A glutamine lies among the aromatic and aliphatic side chains of a β-sheet, offering both a hydrogen-bond donor and an acceptor on a largely oily surface. It belongs to the target, a peptidase A1 domain-containing protein from a Chloroflexota bacterium, of which this sequence may be one domain.

Target sequence: MAQYTNGFDSYQVFYYSGPTQFLAVIQVYASGVFNGRIGFYPDAGPVIPNGEIQPTGVKVPAINYPISHFDAVMGILRFEKPLYIFLDTGTGVGFLGTAQPEPVGEQEGK

Starting nanobody: QVQLVESGGGLVQPRGSLRLSCAASGFTLNVAAMSWYRQAPGKEREMVSTIYGRSGITNYSDSVKGRFTISRDNAKNTVYLHMNSLKPEDTAVYYCDAFLPLSYPWGQGTQVTVSS

Predicted structure:
């Protein structure tokens, strides 16, 4: 059982055009360290549970959403910082979070 | 079939230089981030350097900044790690990792030994 709170400072998006298990994948990095993944499964398909992956032999969180949530996730990635991925492997609960409360009515700078 | 093949490791004197190569097949190298990781005996794997996809932006761990350079030759589908000013602390197995989504291929590793 493990809990992850994996911050990141950059991301890369892969939005698939063909039939794939995931329709989109977002990979996140902390200063060059692969630090997590966000996957997007088809709305009509089976839910793909959150879990750990080991792309470098080091365990990192992989959290998943239905593809209908893609725009909301991209909105968070584009406009909010600092960000992290949370995952509790015991409960399967995961989320994309901001590291600190965001001020209401703040300037809309990018 | 997706594959990464590392080469170029060996025994080297302190303050020497070495170039590691990572040849990729079955995918186009510049669509994914590529990293060198290393593992010294009794230590966890640690990131050494990353080169990002098409942009070619790079990151280095603090322990290698100024001494190591990651580079990429897209025509040869190969990533390099140029290691200069080598120290005994750099002794490790070096792994090339590709962050191709859902595949995450990685090589078998190449041993670098810096004699004291």
């Amino acid at each position: 059982m493990a809990q992850y709170t994996n911050g990141f400072d950059s991301y890369q998006v892969f939005y698939y055009s063909g039939p794939t298990q995931f329709l989109a994948v977002i990979q996140v990095y902390a200063s060059g360290v692969f630090n997590g993944r966000i996957g997007f499964y088809p709305d009509a398909g089976p839910v793909i549970p959150n879990g750990e992956i080991q792309p470098t032999g080091v365990k990192v969180p992989a959290i998943n959403y239905p593809i209908s949530h893609f725009d909301a996730v991209m909105g968070i990635l584009r406009f909010e910082k600092p960000l992290y991925i949370f995952l509790d492997t015991g409960t399967g609960v995961g989320f994309l979070g901001t590291a600190q409360p965001e001020p209401v009515g703040e300037q809309e700078g990018k | 079939q997706v594959q990464l093949v590392e080469s170029g490791g060996g025994l080297v004197q302190p303050r020497g230089s070495l170039r590691l190569s990572c040849a990729a097949s079955g995918f186009t190298l510049n669509v994914a981030a590529m990293s060198w990781y290393r593992q010294a005996p009794g230590k966890e794997r640690e990131m050494v350097s990353t080169i990002y996809g098409r942009s070619g932006i790079t990151n280095y761990s603090d322990s290698v900044k100024g001494r190591f350079t990651i580079s990429r030759d897209n025509a040869k589908n190969t990533v390099y790690l140029h290691m200069n000013s080598l120290k005994p602390e750099d002794t490790a197995v070096y792994y090339c990792d590709a962050f191709l989504p859902l595949s995450y291929p990685w090589g078998q590793g190449t041993q670098v030994t810096v004699s004291s």

All structures and effects on binding were computed, and none was measured. Numbering runs sequentially along each chain, without an antibody scheme.

That glutamine, Gln27, initially formed hydrogen bonds with the backbone of Phe99 and with Tyr104, both in the binder's CDR3. The binder's CDR2 lay against the target loop around Gly32, and its framework reached the target's Thr56. Each mutant was built on and compared with the baseline, the best design up to that point.

The first mutant had isoleucine in place of Val31 in CDR1, with arginine in place of Pro101 and tryptophan in place of Tyr104 in CDR3. The modelled interaction got much weaker, and no reliable pose emerged. Pro101 had rested on the target's Phe14 and Val25, an unlikely home for a charge, while tryptophan lacks the tyrosine hydroxyl that could bond to Gln27.

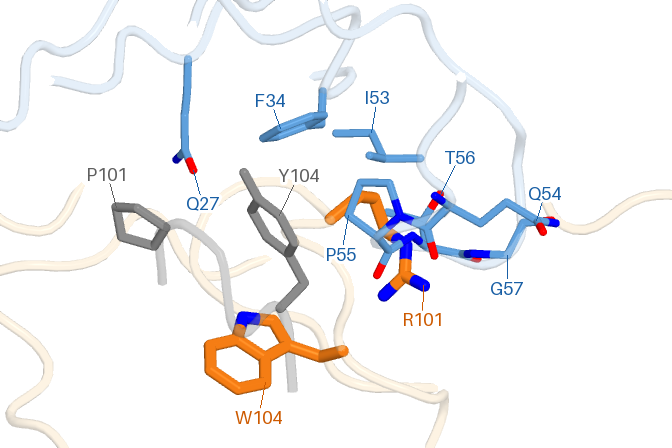
Tryptophan at binder position 104 and arginine at 101, overlaid on the baseline pose near the target's Gln27, Phe34 and Pro55, with old side chains gray, new ones orange and target residues blue. Here and below, any dashes link polar atoms that lie close in one sampled model; the text counts only contacts that most of the models share.

Tyrosine in place of Phe99, together with glutamate in place of Tyr104, was predicted to be very harmful. The model could not place the binder with confidence. Both original rings had touched the target's Phe34 and Pro55, so adding a hydroxyl and a charge there may have spoiled a shared hydrophobic patch.

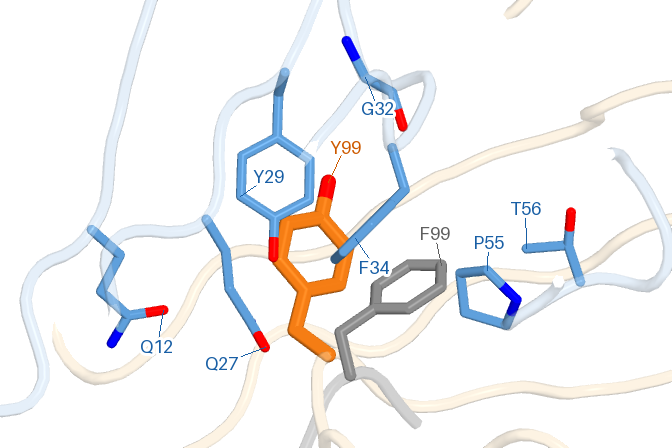
Tyrosine at binder position 99, overlaid on the baseline pose by the target's Tyr29, Phe34 and Thr56.

With serine in place of Pro101 and asparagine in place of Leu102, the modelled interaction weakened sharply and the pose became uncertain. The original pair had covered the target's Phe14, Phe22 and Val25. Small polar residues would bury less of that surface, and losing proline may also have loosened CDR3.

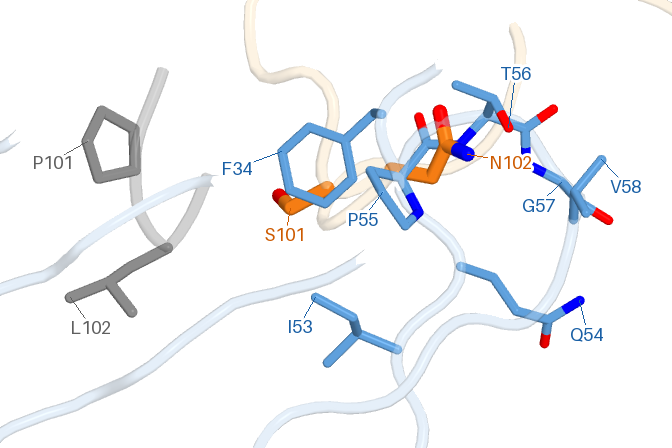
Serine at binder position 101 and asparagine at 102, overlaid on the baseline pose with the target's Phe34, Pro55 and Thr56.

Leucine in place of Val31 and glutamate in place of Ser35, both in CDR1, were predicted to do great harm, leaving no dependable pose. Val31 had bonded to the target's Gln12 through its backbone, which leucine could also do. Ser35 had only grazed the target's Gly32, but a longer, charged residue might not fit there.

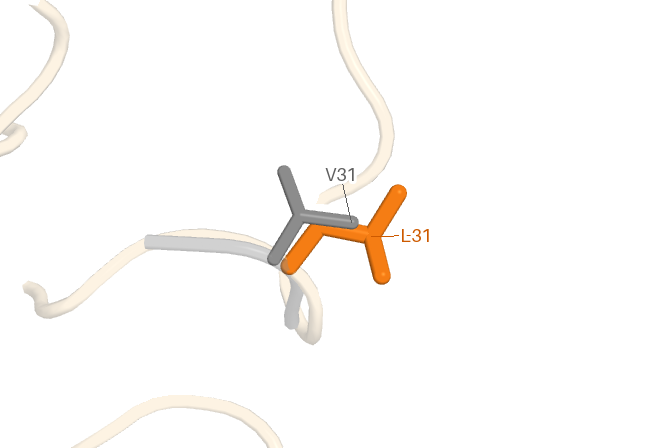
Leucine at binder position 31, overlaid on the baseline pose, with no target residue close enough to draw.

The next mutant carried isoleucine in place of Val31, valine in place of Asp97 and valine in place of Leu102. The modelled interaction got stronger, and this became the baseline. Ile31 kept the backbone bond to the target's Gln12, while CDR3 position 97 gave up its contact with Thr56. Val102 still touched the target's Phe22, Val25 and Arg37, and its backbone now bonded to Gln27, as did that of the binder's Leu100.

The binder's Tyr52 also reached the target's Ser10, and Pro101 reached Tyr16, although Tyr104 stopped packing against Gln27. CDR3 may have settled more snugly around the glutamine, but no single mutation could be credited.

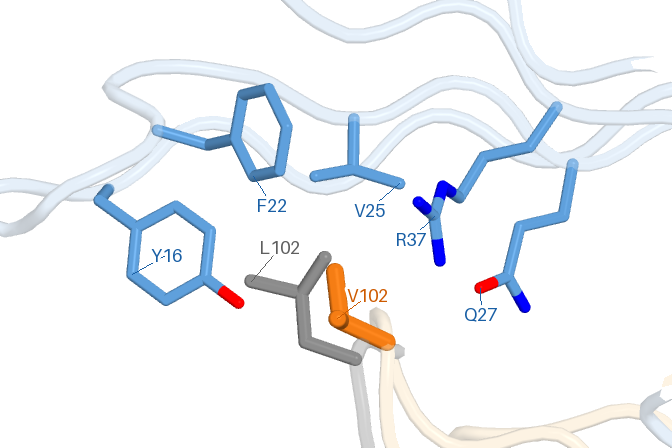
Valine at binder position 102 beside the target's Phe22, Val25, Gln27 and Arg37.

Leucine in place of Pro101 plus phenylalanine in place of Tyr104 made the modelled interaction far weaker. Leu101 touched the same target residues as proline. Phe104 stayed on the target's Phe34 and Pro55 but, lacking a hydroxyl, lost the baseline's hydrogen bonds to Gln27 and Arg37. The binder's Phe99 also lost its bond to Gln27, and Val102 left Phe22 and Val25, suggesting a disturbance across the loop.

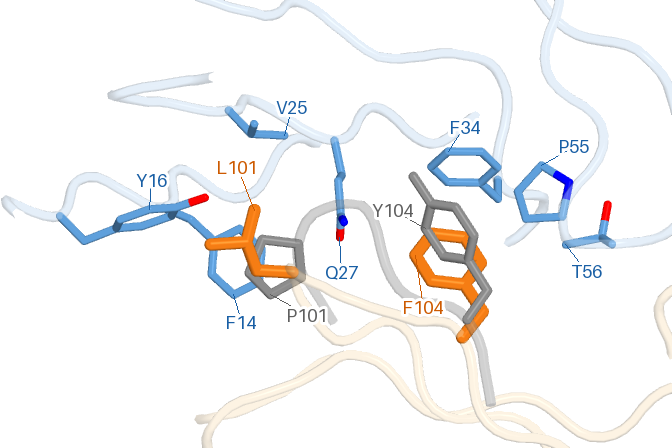
Phenylalanine at binder position 104 and leucine at 101, with the target's Phe14, Val25, Gln27 and Phe34.

A mutant with methionine in place of Ile31, phenylalanine in place of Ser35 and isoleucine in place of Leu100 was predicted to bind much more weakly, with no trustworthy pose. Positions 31 and 100 had bonded to the target's Gln12 and Gln27 through their backbones, so those contacts explained little. Crowding by a ring at 35 was one possibility.

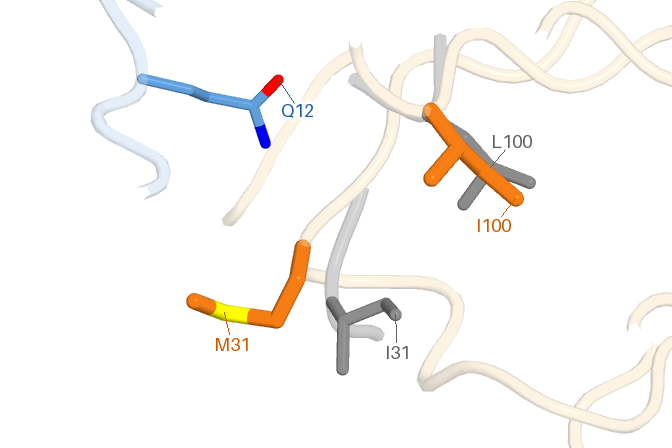
Methionine at binder position 31 and isoleucine at 100, with the target's Gln12.

Glutamate in place of Phe99 and tyrosine in place of Pro101 were predicted to be severely harmful. No convincing complex formed in the model. Glutamate would put a charge where a ring had met the target's Tyr29 and Phe34, and tyrosine would lack proline's restraint on the backbone.

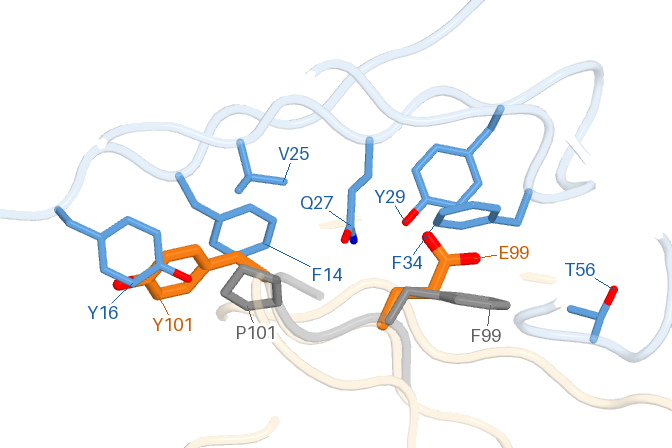
Tyrosine at binder position 101 and glutamate at 99, overlaid on the baseline pose by the target's Phe14, Tyr29 and Phe34.

Tryptophan in place of Tyr52 in CDR2, paired with arginine in place of Phe99, greatly weakened the modelled interaction and left the pose unresolved. Both original residues had leaned on the target's Tyr29, and Tyr52 had bonded to the Gly32 backbone. A wider ring and a flexible cation probably could not reproduce that arrangement.

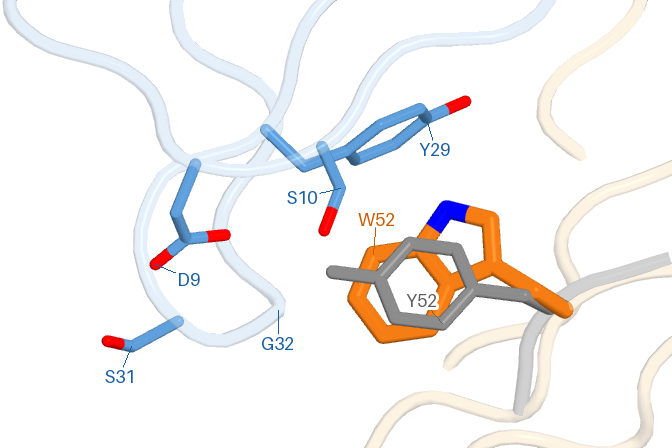
Tryptophan at binder position 52, overlaid on the baseline pose near the target's Ser10, Tyr29 and Gly32.

For leucine in place of Ser35 with leucine in place of Pro101, the predicted harm was large, and the binder's position was uncertain. Leucine at 101 had earlier preserved proline's contacts with the target's Phe14, Tyr16 and Val25, so altered loop shape or crowding at 35 seemed likelier than lost hydrophobic contact.

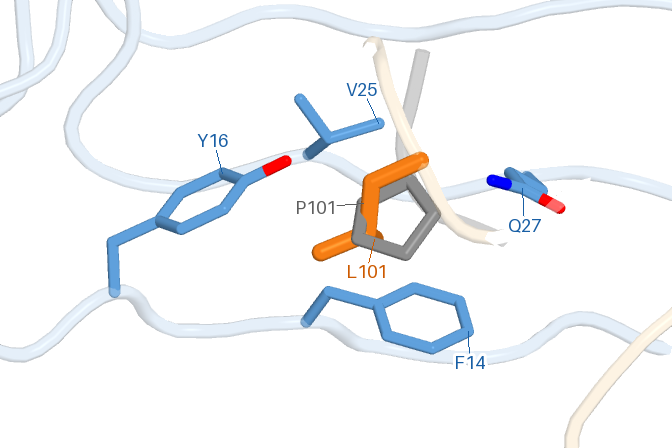
Leucine at binder position 101 near the target's Phe14, Tyr16 and Val25.

Valine in place of Ala33 in CDR1 and methionine in place of Val102 were predicted to be helpful, and both passed into the new baseline. Each kept its partners on the target: Tyr29 for position 33, and Phe22, Val25, Arg37 and Gln27 for position 102. The larger nonpolar side chains may have filled those spaces better. The binder's Tyr52 gained a hydrogen bond to the target's Ser10 and contact with Gly32, while its Asn59 lost a bond to Gly32 and Pro101 drew away from Tyr16 and Val25.

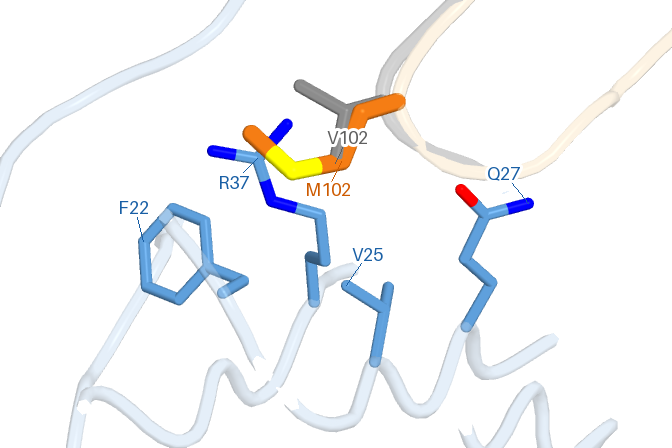
Methionine at binder position 102 against the target's Phe22, Val25, Gln27 and Arg37.

Threonine in place of Ile57 and leucine in place of Met102 were predicted to be harmless but no improvement, so the baseline stood. Position 57, in CDR2, had no lasting target contact with either residue. Leucine reproduced all of methionine's contacts, suggesting that the patch around the target's Phe22 and Val25 accepted either shape.

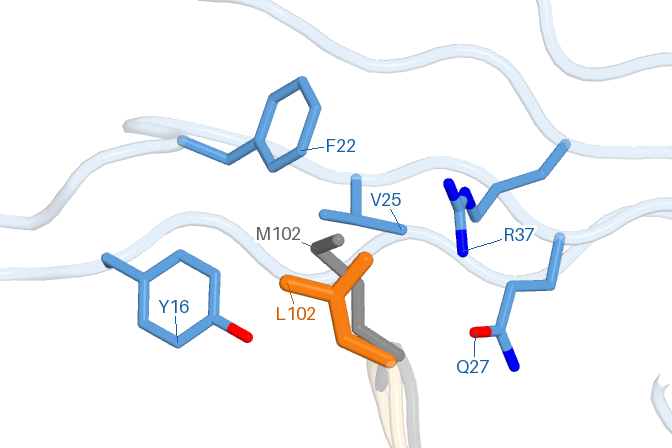
Leucine at binder position 102 with the target's Phe22, Val25 and Arg37.

When leucine in place of Met102 came with aspartate in place of Tyr104, the modelled interaction got much weaker. Asp104 touched only the target's Pro55, losing Phe34 and the bonds to Gln27 and Arg37. The backbones at binder positions 100 and 102 let go of Gln27 too. Since leucine had just been tolerated, aspartate was the likelier cause, perhaps too short to reach Arg37 despite its complementary charge.

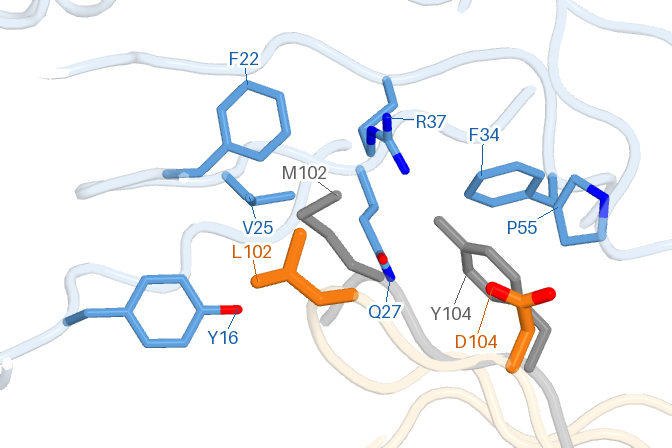
Leucine at binder position 102 and aspartate at 104, with the target's Gln27, Phe34, Arg37 and Pro55.

Leucine in place of Val33 and tryptophan in place of Tyr104 were predicted to be strongly harmful. Trp104 covered the target's Phe34 and Pro55 but bonded to neither Gln27 nor Arg37. Leu33 stayed on the target's Tyr29, yet the binder's Tyr52 lost that contact and Ile31 lost its bond to Gln12, as if leucine had nudged its neighbours aside.

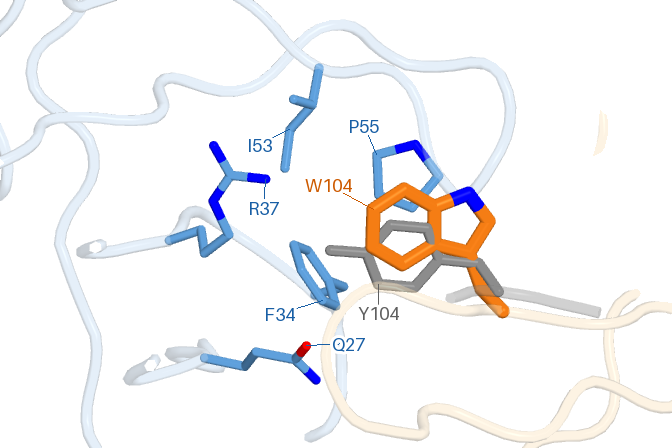
Tryptophan at binder position 104 among the target's Gln27, Phe34, Arg37 and Pro55.

The modelled interaction fell steeply with tyrosine in place of Phe99 and leucine in place of Met102. Leu102 kept methionine's contacts, and the binder's Asn59 regained its bond to the target's Gly32. Tyr99 still lay on the target's Tyr29, Phe34 and Thr56 but lost the backbone bond to Gln27. Given the earlier tolerance of leucine, the added hydroxyl was the probable culprit, possibly shifting the backbone to make room.

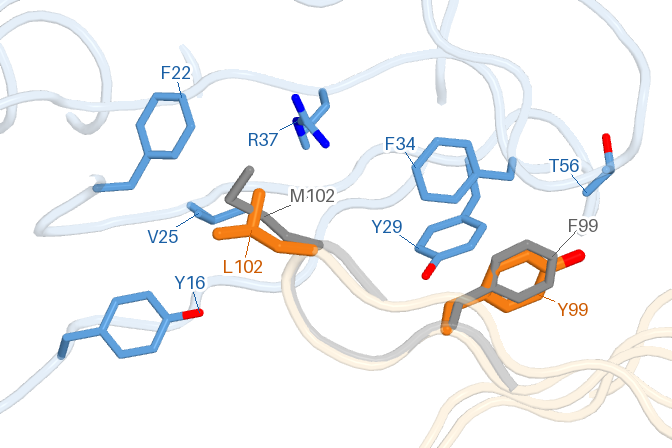
Tyrosine at binder position 99 and leucine at 102, with the target's Phe22, Val25, Tyr29 and Phe34.

Histidine in place of Val33 with isoleucine in place of Tyr104 gave a weaker modelled interaction. His33 added contact with the target's Gln12, and the binder's Pro101 and Met102 reached Tyr16. However, Ile104 kept only the packing on Phe34 and Pro55, and the binder's Tyr52 and Leu100 lost their bonds to Ser10 and Gln27. The new contacts apparently did not make up for the missing hydrogen bonds.

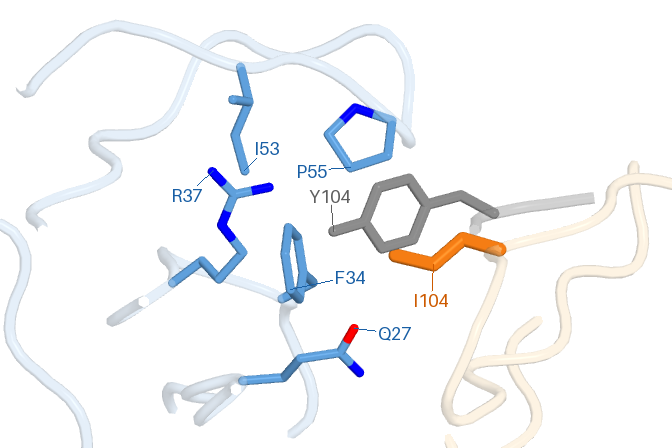
Isoleucine at binder position 104 near the target's Gln27, Phe34, Arg37 and Pro55.

Histidine in place of Tyr52 and phenylalanine in place of Pro101 were predicted to be harmful. Phe101 touched the target's Tyr16 and Val25 as well as Phe14, and the binder's Val33 and Phe99 picked up Gln12. His52 retained only Tyr29, its shorter side chain presumably unable to bond to the target's Ser10 and Gly32.

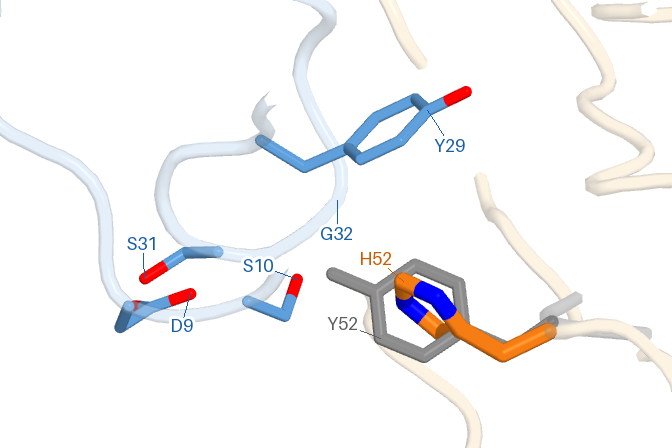
Histidine at binder position 52 beside the target's Ser10, Tyr29 and Gly32.

Aspartate in place of Ser35, tyrosine in place of Phe99 and alanine in place of Tyr104 left the modelled interaction far weaker, without a credible pose. Alanine could replace neither the ring on the target's Phe34 nor the bonds to Gln27 and Arg37, and the other mutations may have compounded the loss.

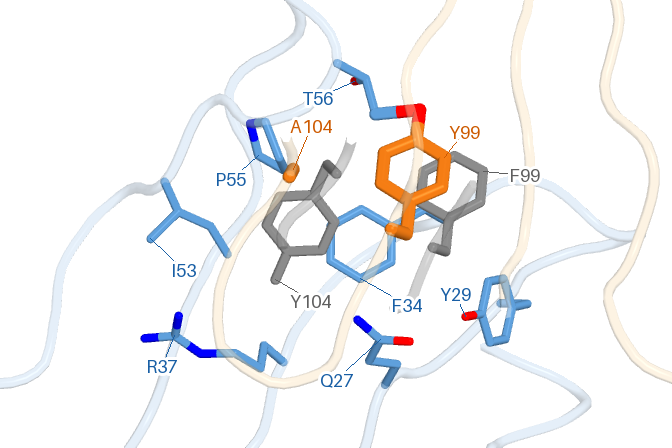
Tyrosine at binder position 99 and alanine at 104, overlaid on the baseline pose by the target's Gln27, Tyr29 and Phe34.

Threonine in place of Val33, threonine in place of Phe99 and leucine in place of Pro101 were predicted to be highly harmful, and the model found no settled pose. The original residues had all met aromatic rings on the target, among them Tyr29 and Phe14. Two small polar side chains probably covered Tyr29 poorly.

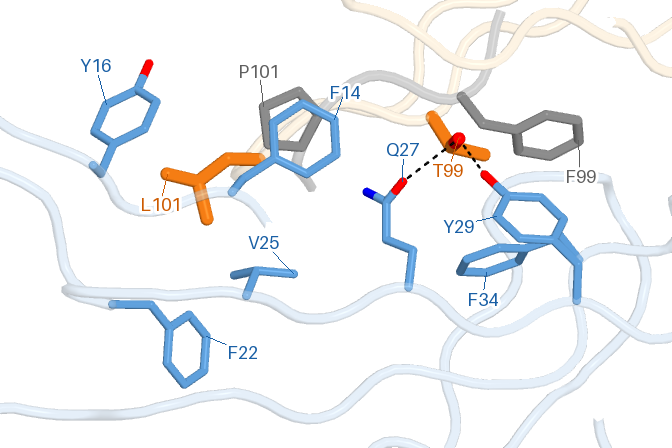
Threonine at binder position 99 and leucine at 101, overlaid on the baseline pose near the target's Phe14, Tyr29 and Phe34.

The best design overall carried Ile31, Val33, Val97 and Met102. Its modelled interaction was much stronger than that of the starting nanobody, and its interface was predicted with confidence.

Final sequence: QVQLVESGGGLVQPRGSLRLSCAASGFTLNIAVMSWYRQAPGKEREMVSTIYGRSGITNYSDSVKGRFTISRDNAKNTVYLHMNSLKPEDTAVYYCVAFLPMSYPWGQGTQVTVSS

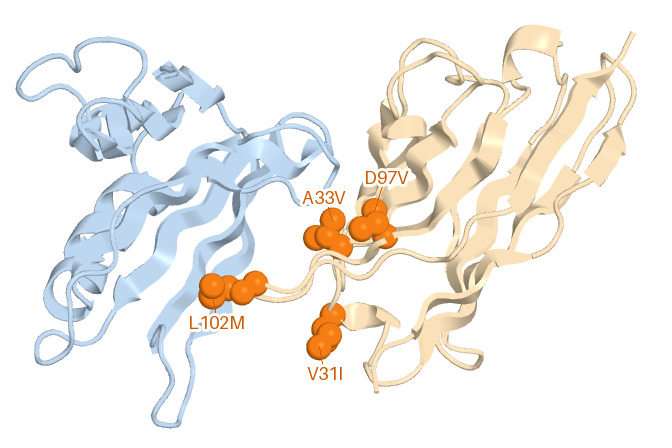
The whole final complex, with the target pale blue, the binder pale orange and side chains that differ from the start as orange spheres.

Across these mutants, the predictions favored a CDR3 that surrounded the target's Gln27 with backbone hydrogen bonds from positions 99, 100 and 102. They favored phenylalanine at 99 against the target's Tyr29 and Phe34, proline at 101 against Phe14, and a nonpolar residue such as methionine or leucine at 102 over Phe22 and Val25. Tyrosine suited binder positions 104 and 52, apparently because each combined ring packing with hydrogen bonding, the former to the target's Gln27 and Arg37 and the latter to Ser10 and Gly32. Compact nonpolar residues suited binder positions 31 and 33.

The predictions disfavored charge or an added hydroxyl at binder position 99, replacement of Pro101 or either tyrosine, and anything larger than serine at 35. Because mutations always came in groups, these preferences remained inferences, but extra hydrophobic contact did not rescue mutants that gave up the tyrosines' hydrogen bonds.